Student: A valine on one of the target's helices sits amid the starting contacts, next to an arginine. The target is a pyridoxamine 5'-phosphate oxidase family protein from Catenulispora, possibly just one domain: MTEDFAQIHLAPLLRVEAMYLLGDTGVGFVICAKEGMTTRRPGIHAVERGAVVILALMTAELEKQLDDELPVTYLVEAVDEATGAGWSVSVTGPVEIVVDPVLRAHYRRTLPGFESDRGVRVLRLIPRLVDGHRFHRISAAL

The starting design is a 72-residue minibinder: DYDDYFLILQAVLPEFDSPEAEKLKKVYNKAKKKFIKNGGEPDEELFEKLEKAVEEFSEENPDFKEELEERQ

Predicted structure:
């Protein structure tokens, strides 16, 4: 009954794979730096024209981070519960708040939303760094 | 860089939906699938077909050509 577990194989994703996987999902986390600390905010996203558009619940801290032009990382992970296989993708780059009312309304309409619109902003992240891995079980290693 | 080439097309192609754009997407997807399956090495024949299709579509679609140039 006790079998050795297969080892987990980690393989880097090509950037085109990573961006495809990111675009095929819709929920992740905005991660930004604040002087030796990090914050994590849930985000609802889509990929449009190579950028990540994120509906995010803003805080004064996140707004200050963006005003300081600090880079932001957006993280998405998925695991297939049936197989235990999965992947993680992070994209890092500059972020702007979308202020054009027409464009903002477009994104709010085309993305699933939070339960409330209060404090929700549309962010546009330009991926300068794209990093990702796929993980699989390797049964032959048994 | 082949990964950059495929990534640029991935960003641009979804904005075009004409019948000619759909034909280009099919060529693109086939070449991309092989590139990924080969671990980041393109299939020469498929990649050549893709380059030709991109060139032809660019000549007929100035907006597409502009989008590609902006990302290069």
């Amino acid at each position: 009954m006790t079998e050795d577990f297969a080892q987990i194989h980690l393989a880097p994703l090509l950037r085109v794979e990573a961006m495809y996987l990111l675009g095929d999902t819709g929920v992740g986390f905005v991660i930004c730096a604040k002087e030796g600390m990090t914050t994590r905010r849930p985000g609802i996203h889509a990929v449009e024209r190579g950028a990540v558009v994120i509906l995010a619940l803003m805080t004064a801290e996140l707004e200050k981070q963006l005003d300081d032009e600090l880079p932001v990382t957006y993280l998405v992970e998925a695991v297939d519960e049936a197989t235990g296989a999965g992947w993680s993708v992070s994209v890092t780059g500059p972020v702007e708040i979308v202020v054009d009312p027409v464009l903002r309304a477009h994104y709010r309409r085309t993305l699933p939303g939070f339960e409330s619109d209060r404090g929700v902003r549309v962010l546009r992240l330009i991926p300068r760094l794209v990093d990702g891995h796929r993980f699989h079980r390797i049964s032959a290693a048994l | 860089d082949y990964d950059d080439y495929f990534l640029i097309l991935q960003a641009v192609l979804p904005e075009f939906d004409s019948p000619e754009a759909e034909k280009l997407k099919k060529v693109y997807n086939k070449a991309k699938k092989k590139f990924i399956k080969n671990g980041g090495e393109p299939d020469e024949e498929l990649f050549e077909k893709l380059e030709k299709a991109v060139e032809e579509f660019s000549e007929e679609n100035p907006d597409f050509k502009e989008e590609l140039e902006e990302r290069q």

How do they meet?

Tutor: The binder's first helix lies against the target's Arg15, Val16, Met19 and Tyr20 and reaches Arg49 on a loop. Its second helix meets the target's Leu14, Val16 and Glu17. All structures and binding effects here are computed predictions, not laboratory measurements. Each round mutates the reference, the best binder so far.

Student: We begin with Ile36Leu. The isoleucine rests against the target's Val16 and Glu17. What happens?

Tutor: It ranks far lower, and no reliable binding arrangement emerges. Leucine is equally greasy but branches differently, so shape probably matters here.

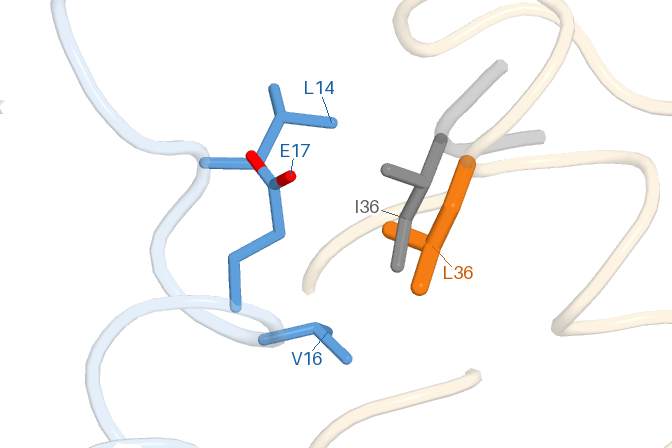
Ile36Leu near the target's Leu14, Val16 and Glu17, with the old side chain gray, the new orange and target residues blue. The close-ups each come from a single predicted structure, whose polar contacts are dashed; the text goes by what most predictions agree on, which may be fewer bonds.

Student: What about Lys32Leu, where the lysine leans on the target's Val16?

Tutor: This ranks higher and becomes the reference. Leucine keeps that contact, while the binder's Phe35 gains one with Val16 and its Ile36 loses one. A nonpolar side chain likely suits the valine better than a charged one.

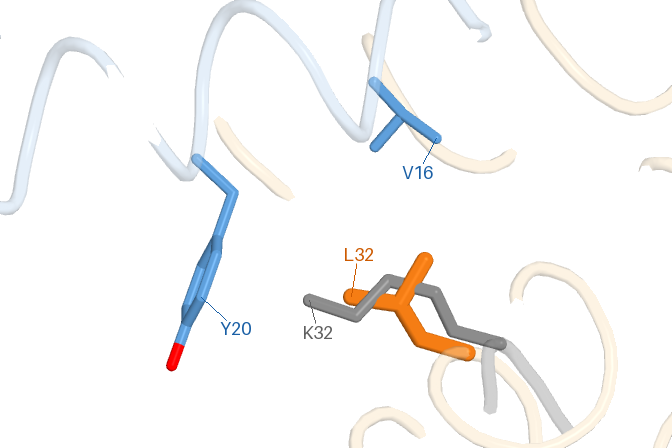
Lys32Leu beside the target's Val16 and Tyr20.

Student: The binder's Tyr28 only grazes the target's Val16. How does Tyr28Gln fare?

Tutor: It is predicted to be very damaging. Glutamine makes no lasting contact, and the binder's Asp1 and Asp3 lose interactions with the target's Arg15. The ring may support the binder's fold, since its slight contact hardly explains this.

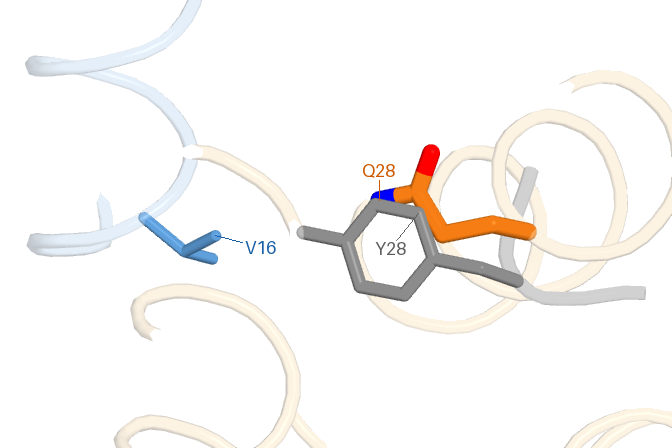
Tyr28Gln near the target's Val16.

Student: And Ala11Gly? The alanine sits against the target's Arg49.

Tutor: That ranks lower. Glycine only brushes the target's Arg49 and Gly50. Losing the methyl group probably loosens both the packing and the helix.

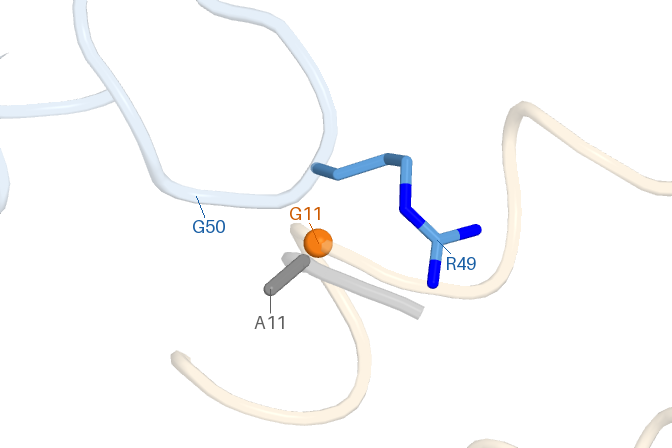
Ala11Gly near the target's Arg49 and Gly50.

Student: Next come Ile36Val and Glu67Leu together. The isoleucine touches the target's Glu17, and the glutamate forms a salt bridge with its Arg49.

Tutor: The pair ranks far lower, without a dependable placement on the target. Either reduced packing or the removed charge could be responsible.

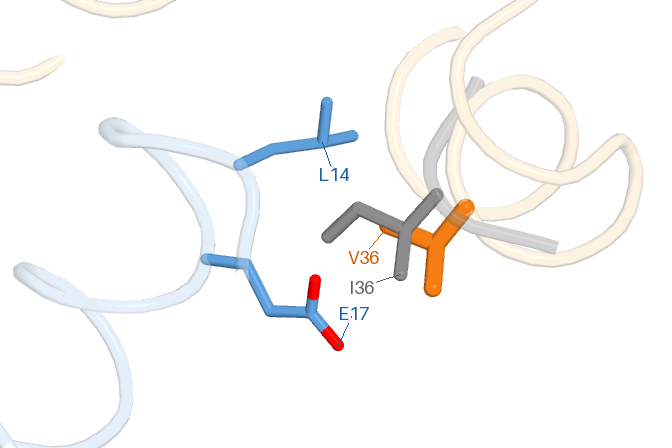
Ile36Val, overlaid on the reference's pose, near the target's Leu14 and Glu17.

Student: What of Asp4Asn with Arg71Ser? The aspartate pairs with the target's Arg15. The arginine hydrogen-bonds to the backbone of the target's Arg49, despite their like charges.

Tutor: Together they are predicted to be damaging. Neither replacement holds a steady contact, and either loss might account for the drop.

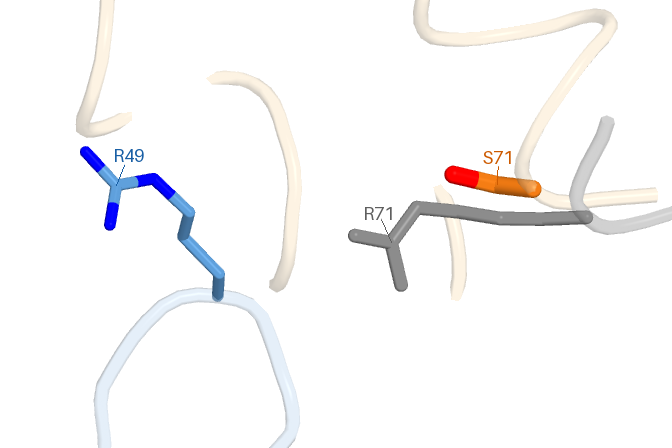
Arg71Ser near the target's Arg49.

Student: Ala53Lys changes a third-helix residue with no regular target contact. Does it matter?

Tutor: It is predicted to be tolerated, ranking about level, so the reference stays. Lysine also remains clear of the target, which likely explains why.

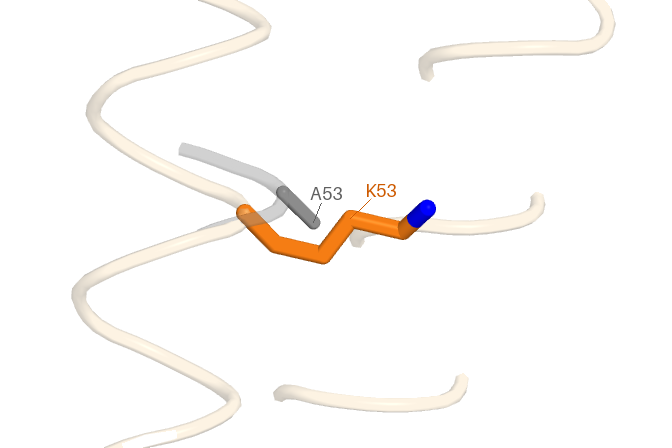
Ala53Lys, with no target residue close enough to draw.

Student: Now Asp3His. The aspartate packs and forms a salt bridge with the target's Arg15, and hydrogen-bonds to the backbone of both Arg15 and Val16.

Tutor: The design ranks lower. Histidine touches both residues but keeps only the Val16 hydrogen bond, and the binder's Asp1 and Asp4 lose their salt bridges to Arg15. A ring may fit this stretch of backbone poorly.

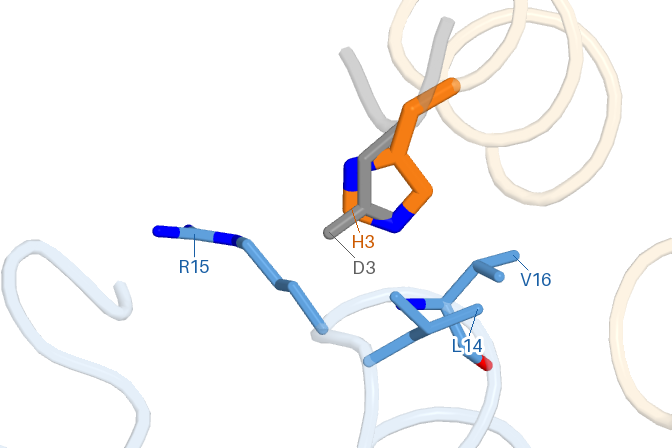
Asp3His beside the target's Leu14, Arg15 and Val16.

Student: The binder's Glu15 lies against the target's Arg49 in a salt bridge. What does Glu15Asn do?

Tutor: It is predicted to be damaging. Asparagine still touches Arg49 and hydrogen-bonds to it, but a neutral amide is probably a poorer partner for that positive charge.

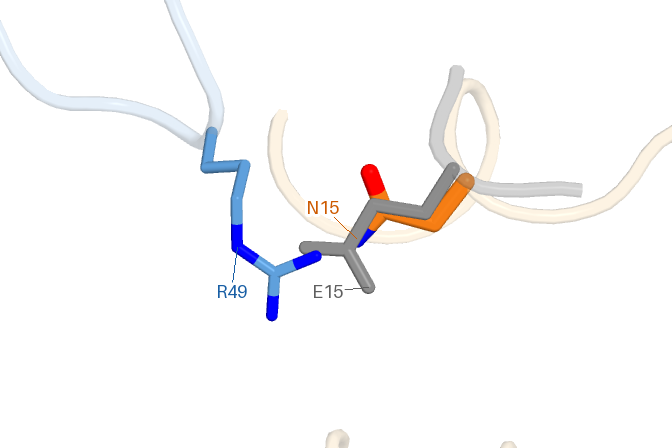
Glu15Asn beside the target's Arg49.

Student: How about Asp3Glu with Leu46Asp? The aspartate grips the target's Arg15 and Val16 as before, while the leucine has no consistent contact.

Tutor: The combination is predicted to be advantageous, and both mutations enter the reference. Glutamate keeps the backbone hydrogen bonds and packs against the target's Leu14, Arg15 and Val16, though the salt bridge goes. The binder's Asp46 stays off the target. Glutamate's longer reach may help, but neither mutation can be credited alone.

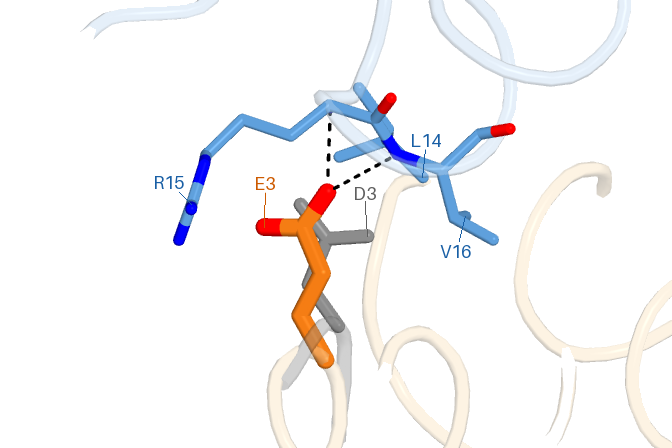
Asp3Glu beside the target's Leu14, Arg15 and Val16.

Student: Then Leu7Met with Glu15Arg? In this reference, the leucine covers the target's Arg15 and Val16, and the glutamate rests on its Arg49.

Tutor: This variant ranks lower. Methionine keeps leucine's partners, while the new arginine brings positive charge up against Arg49. Repulsion is plausible, although methionine could contribute.

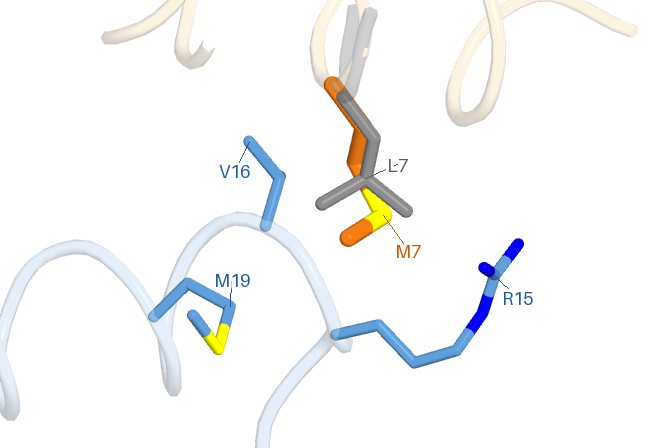
Leu7Met near the target's Arg15, Val16 and Met19.

Student: Glu3Tyr replaces the glutamate bonded to the backbone of the target's Arg15 and Val16. What follows?

Tutor: The prediction is severely damaging, with no trustworthy pose. As with histidine, a bulky ring probably cannot reproduce those hydrogen bonds.

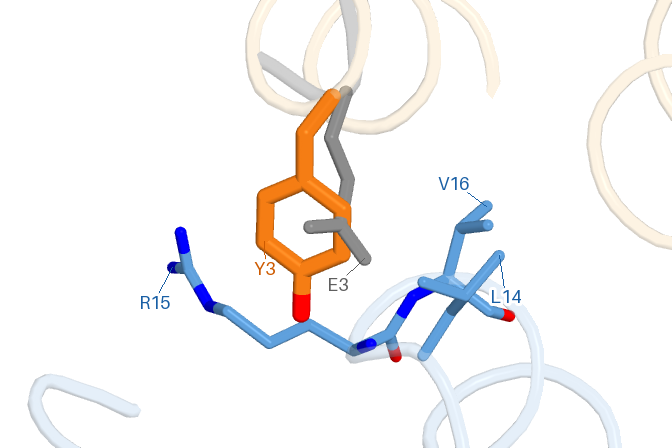
Glu3Tyr, overlaid on the reference's pose, near the target's Leu14, Arg15 and Val16.

Student: And Glu3Gln, replacing that same backbone-binding glutamate?

Tutor: It ranks about the same, leaving the reference unchanged. Glutamine preserves the hydrogen bonds and packing with the target's Arg15 and Val16, though not the Leu14 contact. Shape and hydrogen bonding seem to matter more here than charge.

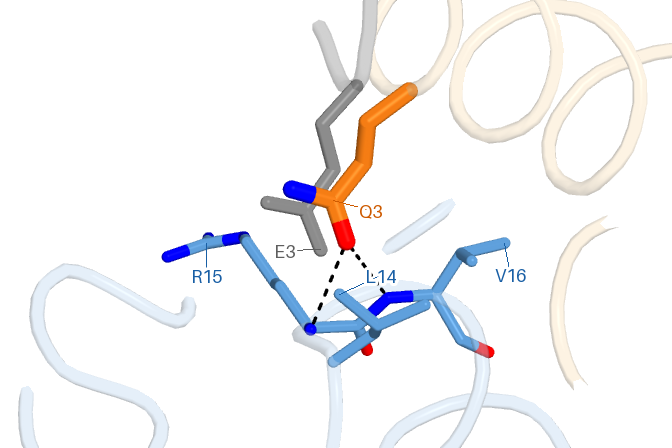
Glu3Gln beside the target's Leu14, Arg15 and Val16.

Student: The binder's Gln10 also hydrogen-bonds to the backbone of the target's Val16. Where does Gln10Leu land?

Tutor: It ranks higher and is carried forward as the reference. Leucine gives up the bond and settles against the target's Met19 and Tyr20. Covering those largely nonpolar side chains apparently outweighs the loss.

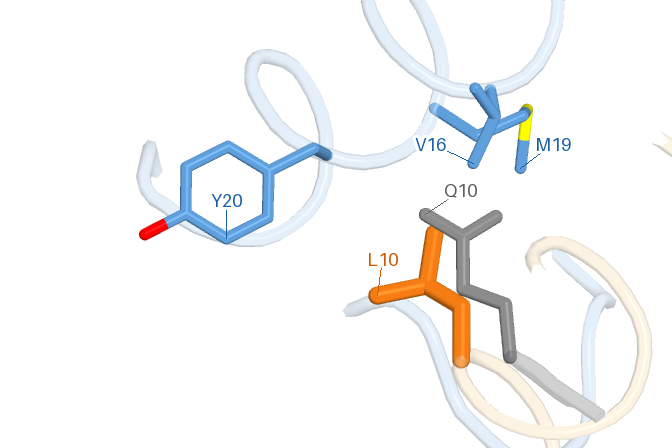
Gln10Leu near the target's Val16, Met19 and Tyr20.

Student: What about Asn61His with Arg71Phe? The asparagine, in a loop, has no steady contact, and the arginine still bonds to the backbone of the target's Arg49.

Tutor: They are predicted to be tolerated, with no real change in rank, and are not kept. Histidine stays off the target, phenylalanine lies against Arg49, and the binder's Glu70 gains a salt bridge there. Those contacts may offset the lost hydrogen bond.

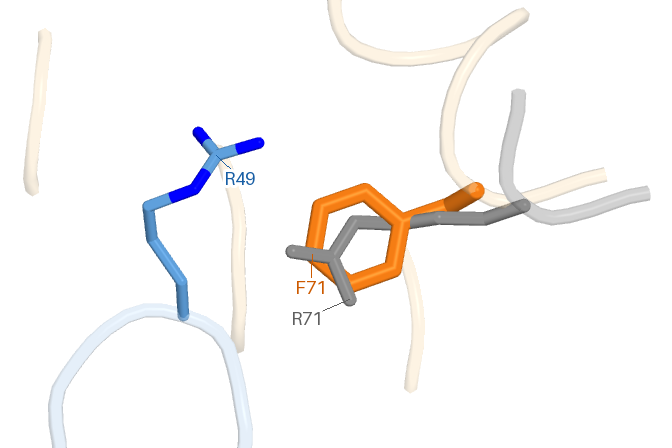
Arg71Phe beside the target's Arg49.

Student: Leu32Lys restores the original residue, where leucine now touches the target's Val16 and Tyr20. How does it compare?

Tutor: It ranks far lower. Lysine scarcely reaches either residue, and a regained salt bridge between the binder's Asp1 and the target's Arg15 does not compensate. This again suggests the patch wants a nonpolar partner.

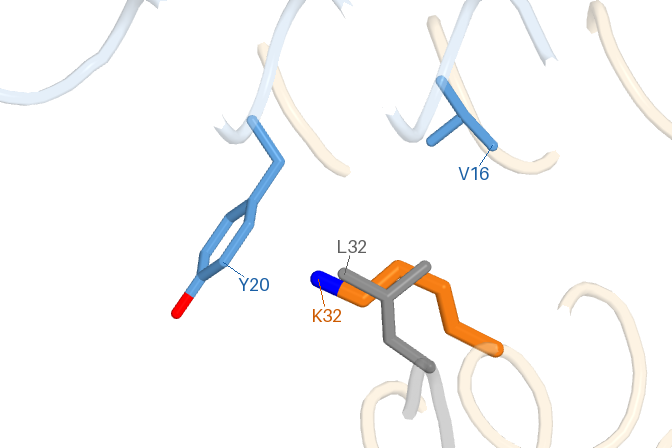
Leu32Lys near the target's Val16 and Tyr20.

Student: Which design is best overall?

Tutor: The one carrying Asp3Glu, Gln10Leu, Lys32Leu and Leu46Asp. It ranks far higher than the start, with a confidently predicted interface. Its sequence is: DYEDYFLILLAVLPEFDSPEAEKLKKVYNKALKKFIKNGGEPDEEDFEKLEKAVEEFSEENPDFKEELEERQ

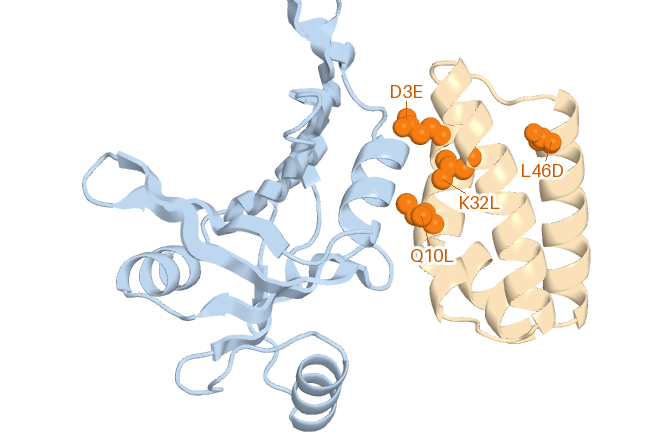
The final complex, with the target pale blue, the binder pale orange and side chains that differ from the start as orange spheres.

Student: So what does this target want from a binder?

Tutor: The predictions favor nonpolar cover for the target's Val16, Met19 and Tyr20, especially leucines at binder positions 10 and 32, alongside the binder's Leu7 and Phe35. They favor glutamate or glutamine at binder position 3, hydrogen-bonding to the backbone of the target's Arg15 and Val16. Around the target's Arg49, they favor the binder's Ala11 and Glu15, with Glu67 supplying a salt bridge whose value is not isolated. The binder's Ile36 and Tyr28 appear worth keeping too.

In the binder, the predictions argue against rings at position 3, glycine at 11, lysine at 32, leucine at 36, and giving up the negative charge at 15.